Computational notebook: a nanobody against the small subunit of exodeoxyribonuclease VII

The target is the small subunit of exodeoxyribonuclease VII from a Clostridiaceae bacterium; the sequence used may be one domain of it. In bacteria this subunit joins a large subunit to form an enzyme that degrades single-stranded DNA. The binder is a nanobody, a single antibody domain. Nothing described here has been made or tested in a laboratory: structures and binding effects alike are computed predictions.

Target sequence: MKKEKSKLEELIIDKEPESFQKALDEIAKIVDELESTQNDLERSVKLFKRGSFLNKWAEAYLNEMEEEIKKITDSEV

Starting nanobody: QVQLVESGGGLVRTGGSLRLSCAASGSGIGRYARKWYRQAPGLQREWIATIFSTGGTVYASSVEGRFTGSRENEETVYLYLNNLEPEDTAVYYCEVPNPKTGVSYWGQGTQVTVSS

Predicted structure:
């Protein structure tokens, strides 16, 4: 019954998500894991760092989309 | 025909600064996001910054606070490298991913060497 512990839990903190939806999906999984991970402080710190990066990325992406829409509406009839 | 060219690399001492530039020409691809990567000897290529089409930025945590990206215009973006450390020694690459085609264009890279 032994599973490889932690092998699939390695996080790459500074990897750009493939899309906005994937960023949101990953944030939701991070929140879920943080709620269930109480005895692994190192893992929890990594999860928080990854979530913080994803949040910054998602905010930058949304700001970019807003500015793109403004450019289209301002420069075209 | 699409072309990306990085420049501005060189040899600098620890604590020094450089400005890299990435010029994109051809078919309006310069309006898309511009991404910076680096590859140190023996390591995999690593994403370090994205400069969005309207000038917004996001950075890898390893360079945040030290590197600053800016968009001069559709063709040219800069990456300001400050407080350089020997660990920043790498070939720096610029990429334009075309979101419509899924094809990415890459420059040839510019070498940055940081000496003790």
């Amino acid at each position: 019954m032994k599973k490889e512990k932690s092998k699939l839990e390695e996080l790459i903190i500074d990897k750009e998500p493939e899309s906005f939806q994937k960023a949101l999906d990953e944030i939701a999984k991070i929140v879920d894991e943080l709620e269930s991970t109480q005895n692994d402080l190192e893992r929890s710190v990594k999860l928080f760092k990854r979530g913080s990066f994803l949040n910054k990325w998602a905010e930058a992406y949304l700001n970019e989309m807003e500015e793109e829409i403004k450019k289209i509406t301002d420069s075209e009839v | 025909q699409v072309q990306l060219v990085e420049s501005g690399g060189g040899l600098v001492r620890t604590g020094g600064s450089l400005r890299l530039s990435c010029a994109a020409s051809g078919s309006g691809i310069g309006r898309y996001a511009r991404k910076w990567y680096r590859q140190a000897p023996g390591l995999q290529r690593e994403w370090i910054a994205t400069i969005f089409s309207t000038g917004g930025t996001v950075y890898a945590s390893s360079v945040e606070g030290r590197f600053t990206g800016s968009r001069e215009n559709e063709e040219t973006v800069y990456l300001y490298l400050n407080n350089l450390e020997p660990e920043d020694t790498a070939v720096y690459y610029c990429e334009v991913p075309n979101p419509k085609t899924g094809v990415s264009y890459w420059g040839q890279g510019t070498q940055v060497t940081v000496s003790s």

Residues are numbered sequentially along each chain, not by an antibody scheme. Both chains have an A60 and an E64, so the owner is always stated.

In the starting model, the nanobody sits against two parts of the target: a loop carrying D14 and E16, and helical residues running from F53 to E68. Binder K35, in CDR1, forms a salt bridge with target E16. Framework W47 lies against target D14, E16 and F53 and hydrogen-bonds to E16. In CDR2, T50 hydrogen-bonds to target E16, F52 rests on target A60, Y61 and E64, and S53 and T54 hydrogen-bond around target E64, with S53 also reaching E68. V58 touches target W57. Farther along the framework, binder A60 and S61 meet target D14, while binder E64 forms a salt bridge with target K56. This model is the first running best.

Trial 1 makes the mutation F52->I in CDR2. It is predicted to diminish binding greatly, and the running best is unchanged. F52 covers target A60, Y61 and E64 with an aromatic ring; for I52 the model offers no trustworthy placement, so its contacts cannot be compared. A likely reason is that a branched aliphatic chain does not replace the flat ring.

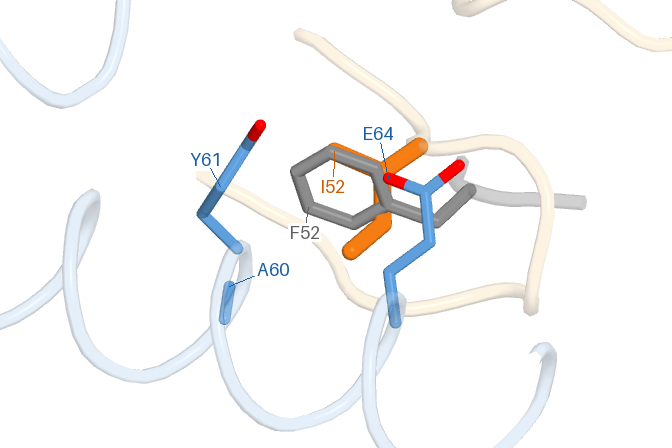
F52->I, with the old side chain in gray, the new one in orange and target residues A60, Y61 and E64 in blue. Here and below, any dashes link polar atoms that lie close in one sampled model; only those that persist from model to model count as bonds in the text.

Trial 2 combines F52->A/Y59->M, both in CDR2. The predicted effect is strongly negative, so the running best stays. Alanine keeps almost nothing of the ring that lies over target A60, Y61 and E64, which probably matters. Y59 has only a marginal contact with target F53, and its share of the loss cannot be separated. The variant's own placement is too uncertain to read.

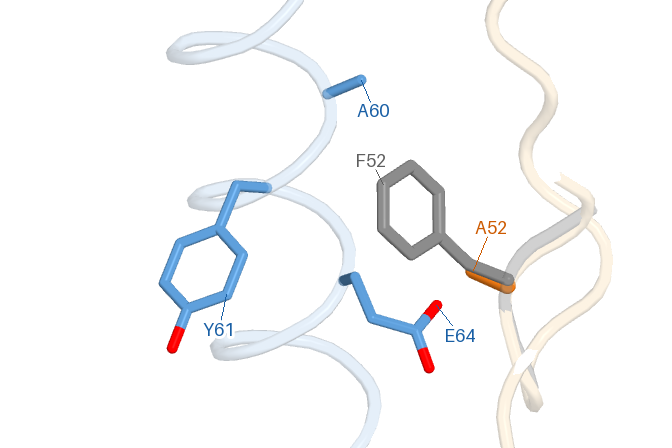
F52->A from the double mutation, laid onto the earlier design's pose beside target A60, Y61 and E64.

Trial 3 combines T50->L/S53->I/Y59->R across CDR2. Computed binding goes down by a wide margin, and the running best holds. T50 and S53 both offer polar groups to acidic target residues, E16 for the first and E64 and E68 for the second. Leucine at 50 cannot make a side-chain hydrogen bond to E16, which may contribute, but three changes arrive together and no dependable pose shows which one hurts.

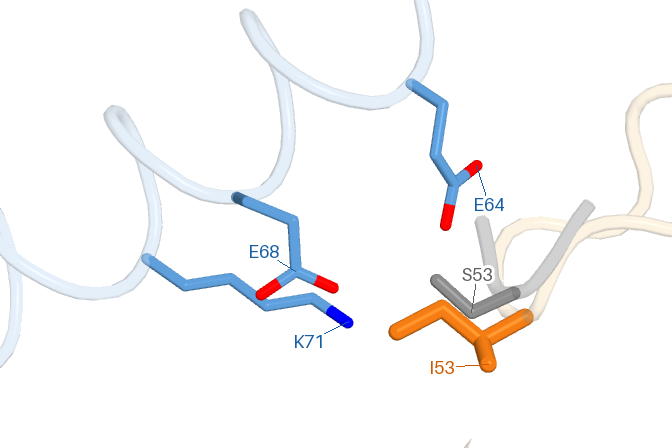
S53->I from the triple mutation, shown with target E64, E68 and K71.

Trial 4 combines K35->R/F52->I, pairing a CDR1 change with one in CDR2. The variant scores far below the running best, which is retained. Arginine keeps the positive charge that K35 presents to target E16, whereas isoleucine again removes the ring over target A60, Y61 and E64. Since F52->I alone is already predicted to be very harmful, this result says little about arginine at 35. The new contacts remain unresolved.

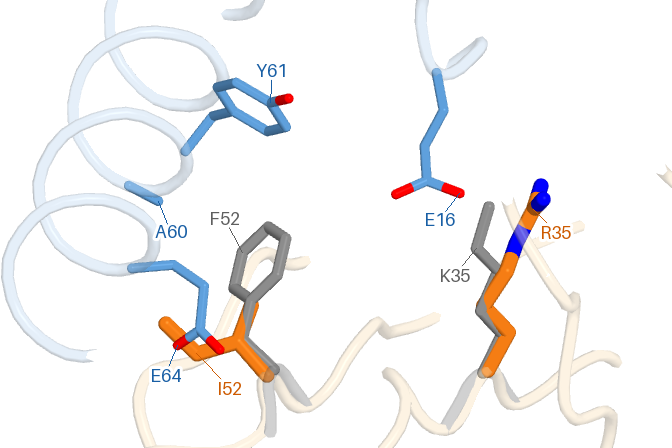
K35->R and F52->I, laid onto the earlier design's pose with target E16, A60, Y61 and E64.

Trial 5 makes the single mutation F52->L. It is predicted to weaken binding severely, and the running best does not move. Leucine is greasy and fairly large, yet it lacks the aromatic surface that F52 lays on target A60, Y61 and E64. That loss is the probable reason, although the model does not settle on a position for L52.

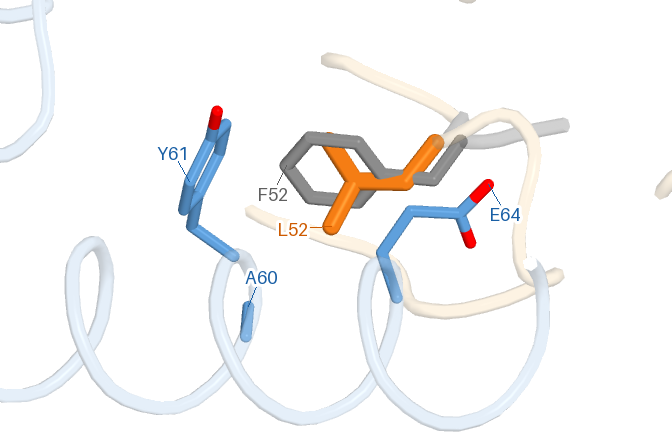
F52->L, laid onto the earlier design's pose with target A60, Y61 and E64.

Trial 6 makes the mutation T50->R in CDR2. It is predicted to strengthen binding clearly, and R50 enters the running best. The hydrogen bond from T50 to target E16 gives way to a salt bridge and closer packing on the same residue. Opposite charges plausibly account for the gain. Nearby, binder S53 now packs on target E64 and V58 on target K56.

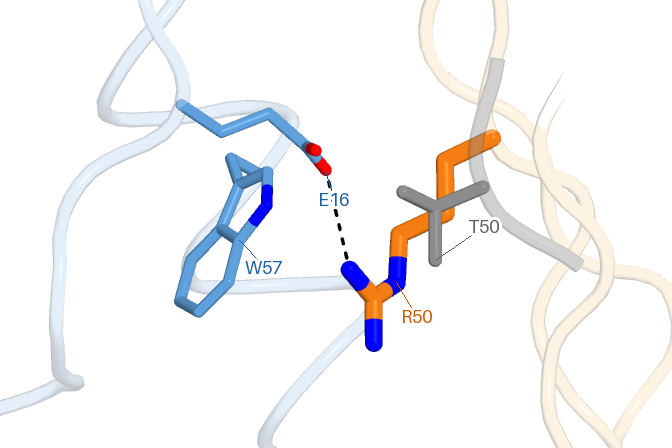
T50->R, shown with target E16 and W57.

Trial 7 combines T54->M/G56->I, two CDR2 positions facing the helix. Together they are predicted to boost binding, and both are carried forward. M54 spreads over target E64, E67, E68 and K71, where T54 reached only E64 and E67, and its backbone hydrogen-bonds to E64. G56 had no steady contact; I56 packs on target A60, N63, E64 and E67. The added nonpolar surface probably helps, even as S53 loses its side-chain contacts with target E64 and V58 its contact with K56. Neither mutation can be credited alone.

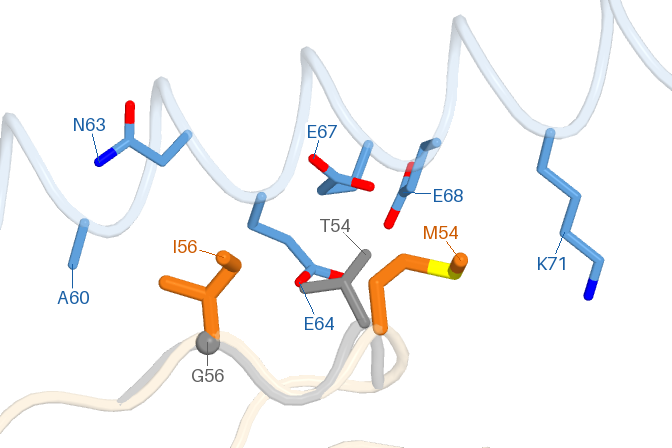
T54->M and G56->I, with the old binder laid onto the new pose beside target A60, N63, E64, E67, E68 and K71.

Trial 8 combines R50->T/S53->I, restoring the original residue at 50. Computed binding is essentially level, so the running best keeps R50 and S53. T50 returns to a hydrogen bond with target E16 in place of the salt bridge, and residue 53 still hydrogen-bonds to target E64 through its backbone. That unchanged backbone contact may explain why isoleucine is tolerated here. F52 loses its contact with target Y61, without a visible penalty overall.

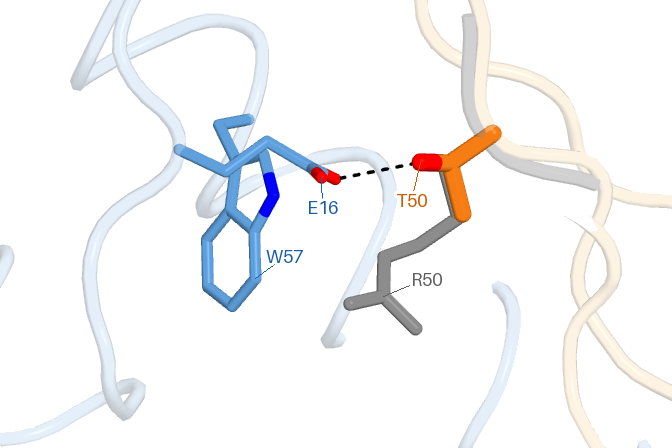
R50->T from the double mutation, shown with target E16 and W57.

Trial 9 combines R50->K/F52->L/G55->L in CDR2. The predicted effect is heavily negative, and the running best stands. Lysine preserves the positive charge facing target E16, but leucine at 52 gives up the ring over target A60, Y61 and E64, the more likely source of trouble given its earlier result alone. G55 only grazes target E64, and the effect of enlarging it is not isolated. No firm pose is available for the variant.

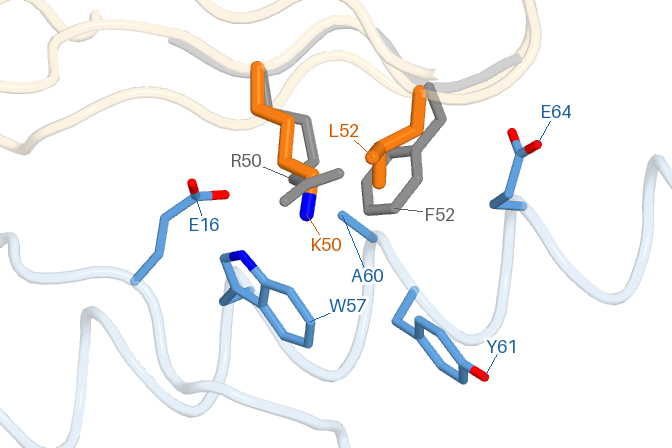
R50->K and F52->L, laid onto the earlier design's pose with target E16, W57, A60, Y61 and E64.

Trial 10 combines G55->I/I56->E/V58->S. Computed binding falls steeply, leaving the running best as it is. I56 sits among target A60, N63, E64 and E67, so glutamate there would bring negative charge towards two acidic residues; repulsion is a reasonable inference. V58->S also removes nonpolar surface near target W57. The mutations are not separated, and the predicted placement is unreliable.

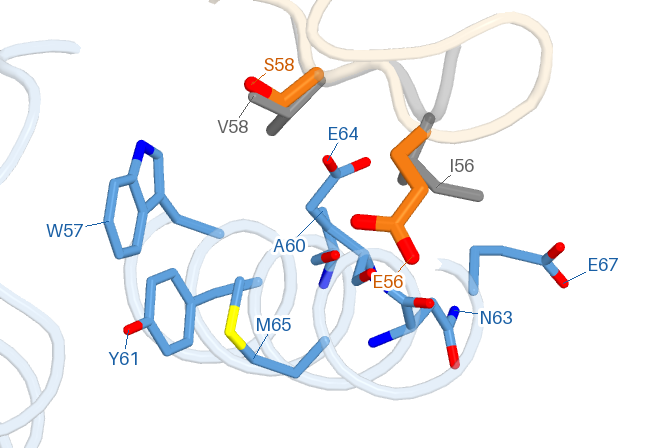
I56->E and V58->S, laid onto the earlier design's pose with target W57, A60, Y61, N63, E64, M65 and E67.

Trial 11 combines R50->T/S53->R/N98->D, the last in CDR3. This variant scores clearly above the running best and replaces it. T50 again hydrogen-bonds to target E16 without the salt bridge, R53 keeps only the backbone hydrogen bond to target E64, and neither N98 nor D98 has a steady contact. F52 also loses target Y61. The listed contacts therefore do not explain the gain. The positive charge of R53 near an acidic stretch may help, but no mutation here is tested alone.

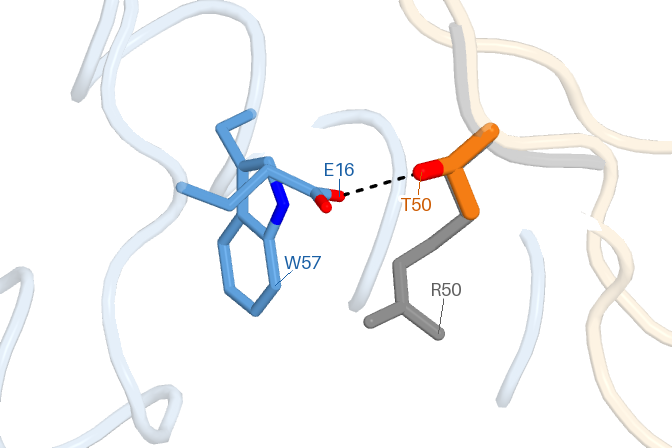
R50->T from the triple mutation, shown with target E16 and W57.

Trial 12 makes the mutation F52->M. It is predicted to weaken binding plainly, though less drastically than the earlier replacements at this position, and F52 remains in the running best. M52 packs on target A60 and E64 as F52 does, and even adds Y61, so contacts alone do not account for the drop. The missing aromatic ring is a plausible reason.

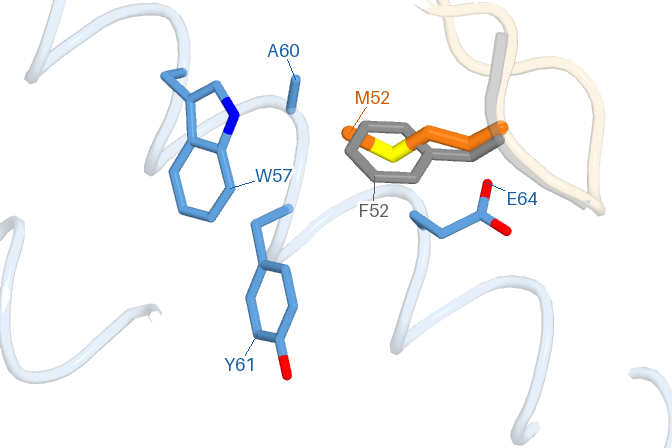
F52->M, shown with target W57, A60, Y61 and E64.

Trial 13 combines K35->S/F52->L/Y59->V. The predicted effect is again a large loss, and the running best is kept. Serine cannot carry the charge that pairs K35 with target E16, while leucine removes the ring resting on target A60 and E64. Both may contribute; Y59, barely in contact with target F53, is harder to judge. The variant's arrangement cannot be read with confidence.

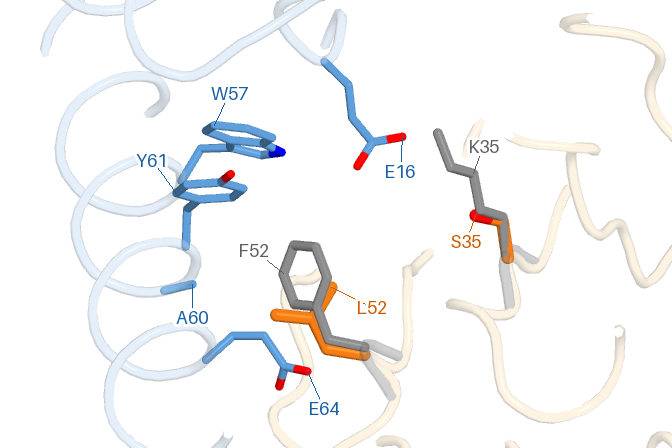
K35->S and F52->L, laid onto the earlier design's pose with target E16, W57, A60, Y61 and E64.

Trial 14 combines G55->T/I56->V. Computed binding drops sharply, so neither mutation is adopted. V56 still packs on target A60, N63 and E64 but no longer on E67, consistent with its shorter side chain. T55, like G55, makes only slight contact with target E64. The lost contact looks small beside the size of the penalty, and the pair leaves the cause unsettled.

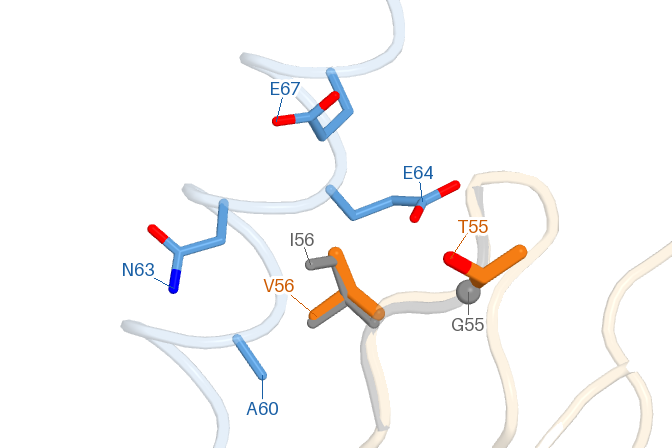
G55->T and I56->V, shown with target A60, N63, E64 and E67.

Trial 15 makes the single mutation K35->I in CDR1. It is predicted to diminish binding greatly, and K35 stays. The lysine forms a salt bridge with target E16; isoleucine has no charge with which to do so. That is the simplest explanation, though the model gives no clear view of how I35 would sit.

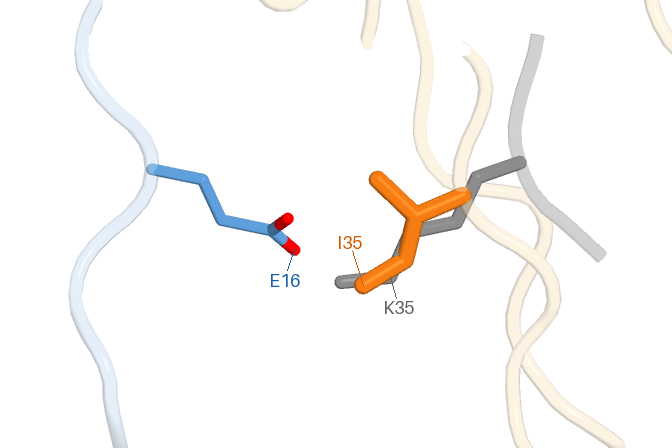
K35->I, shown with target E16.

Trial 16 makes the mutation V58->I in CDR2. Computed binding barely differs, and V58 remains in the running best. I58 keeps the packing on target W57 and adds contact with K56. Both residues are nonpolar and similar in shape, which fits the near-equal result; the extra contact brings no evident predicted benefit.

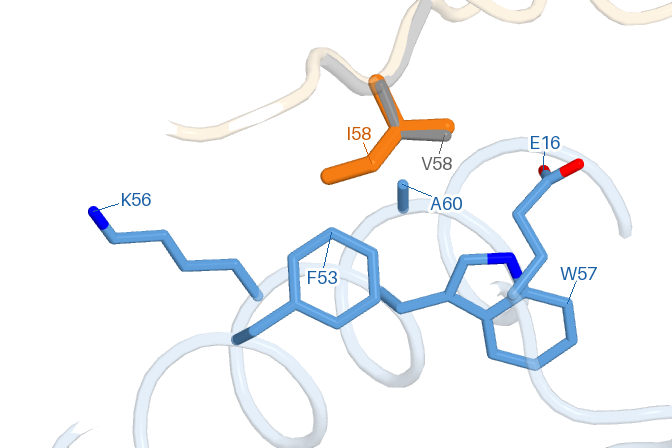
V58->I, shown with target E16, F53, K56, W57 and A60.

Trial 17 makes the mutation F52->S. It is predicted to weaken binding drastically, and the running best is untouched. A small polar side chain replaces the ring that packs on target A60 and E64. Loss of that aromatic, nonpolar surface is the likely reason, with the variant's exact pose left uncertain.

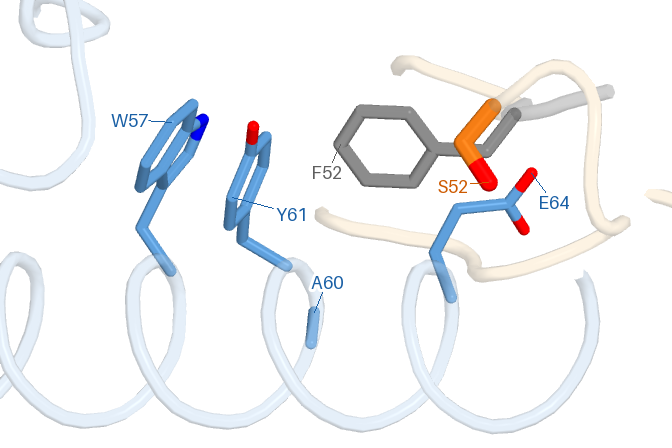
F52->S, laid onto the earlier design's pose with target W57, A60, Y61 and E64.

Trial 18 combines K35->N/V58->T. The variant scores far below the running best, which therefore stands. Asparagine is polar but uncharged, so it cannot maintain the salt bridge with target E16, a probable cause of the loss. Threonine also makes the surface near target W57 more polar, but its separate effect is unknown. No settled contacts emerge for either new residue.

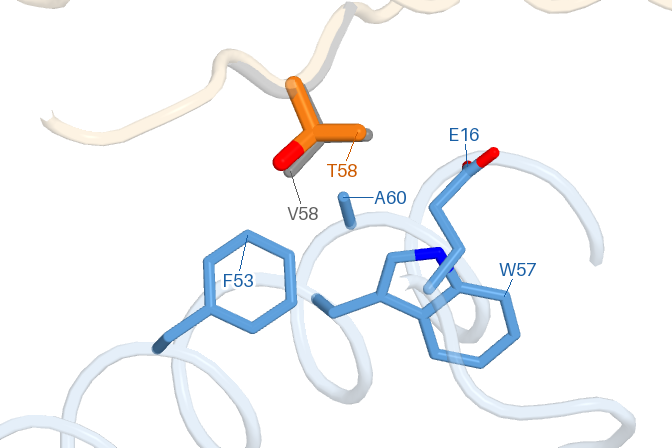
K35->N and V58->T, laid onto the earlier design's pose with target E16, F53, W57 and A60.

The overall best is the design from trial 11. It differs from the start by S53->R/T54->M/G56->I/N98->D, with T50 back to its original identity, and its predicted binding is far stronger than the starting design's. Confidence in the modelled interface is only moderate.

Final nanobody: QVQLVESGGGLVRTGGSLRLSCAASGSGIGRYARKWYRQAPGLQREWIATIFRMGITVYASSVEGRFTGSRENEETVYLYLNNLEPEDTAVYYCEVPDPKTGVSYWGQGTQVTVSS

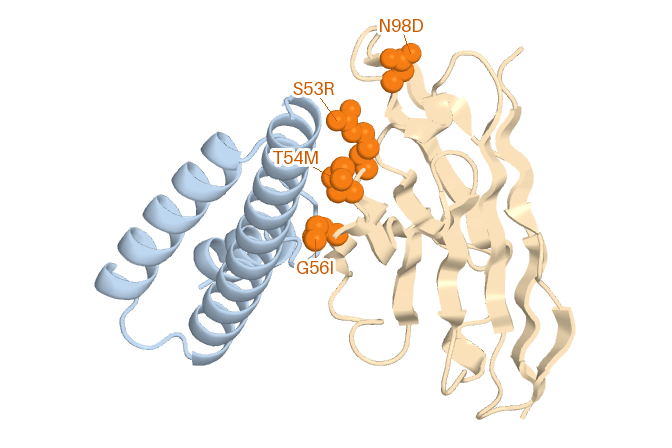
The whole final complex, with the target in pale blue, the binder in pale orange and the side chains that differ from the start as orange spheres.

What the predictions favor is a binder that meets an acidic loop and an acidic, partly nonpolar helix face with matching chemistry. At binder position 35, facing target E16, they favor lysine: isoleucine alone is costly, and serine and asparagine appear only in poor combinations. Arginine remains unresolved. At position 52, over target A60 and E64, they favor phenylalanine. Isoleucine, leucine and serine are each very harmful alone, methionine less so, and alanine fails in combination.

Position 50 is more flexible. Arginine helps in the starting context, yet threonine serves in the final design; both can engage target E16. Leucine there is doubtful, seen only in a losing triple. Methionine at 54 and isoleucine at 56 are favored as a pair, covering the helix from target A60 to K71. Changing I56 to glutamate or valine accompanies large losses, always with a change at G55, so keeping both residues is the cautious choice. At 58, near target W57, valine and isoleucine are about equal, while polar replacements are suspect but not isolated.

Arginine at 53 and aspartate at 98 belong to the best combination, but their separate value is unknown. The binder's framework contacts, W47 with target D14, E16 and F53, A60 and S61 with target D14, and E64 with target K56, persist in the final model. They were never varied, so keeping them is prudent rather than proven necessary.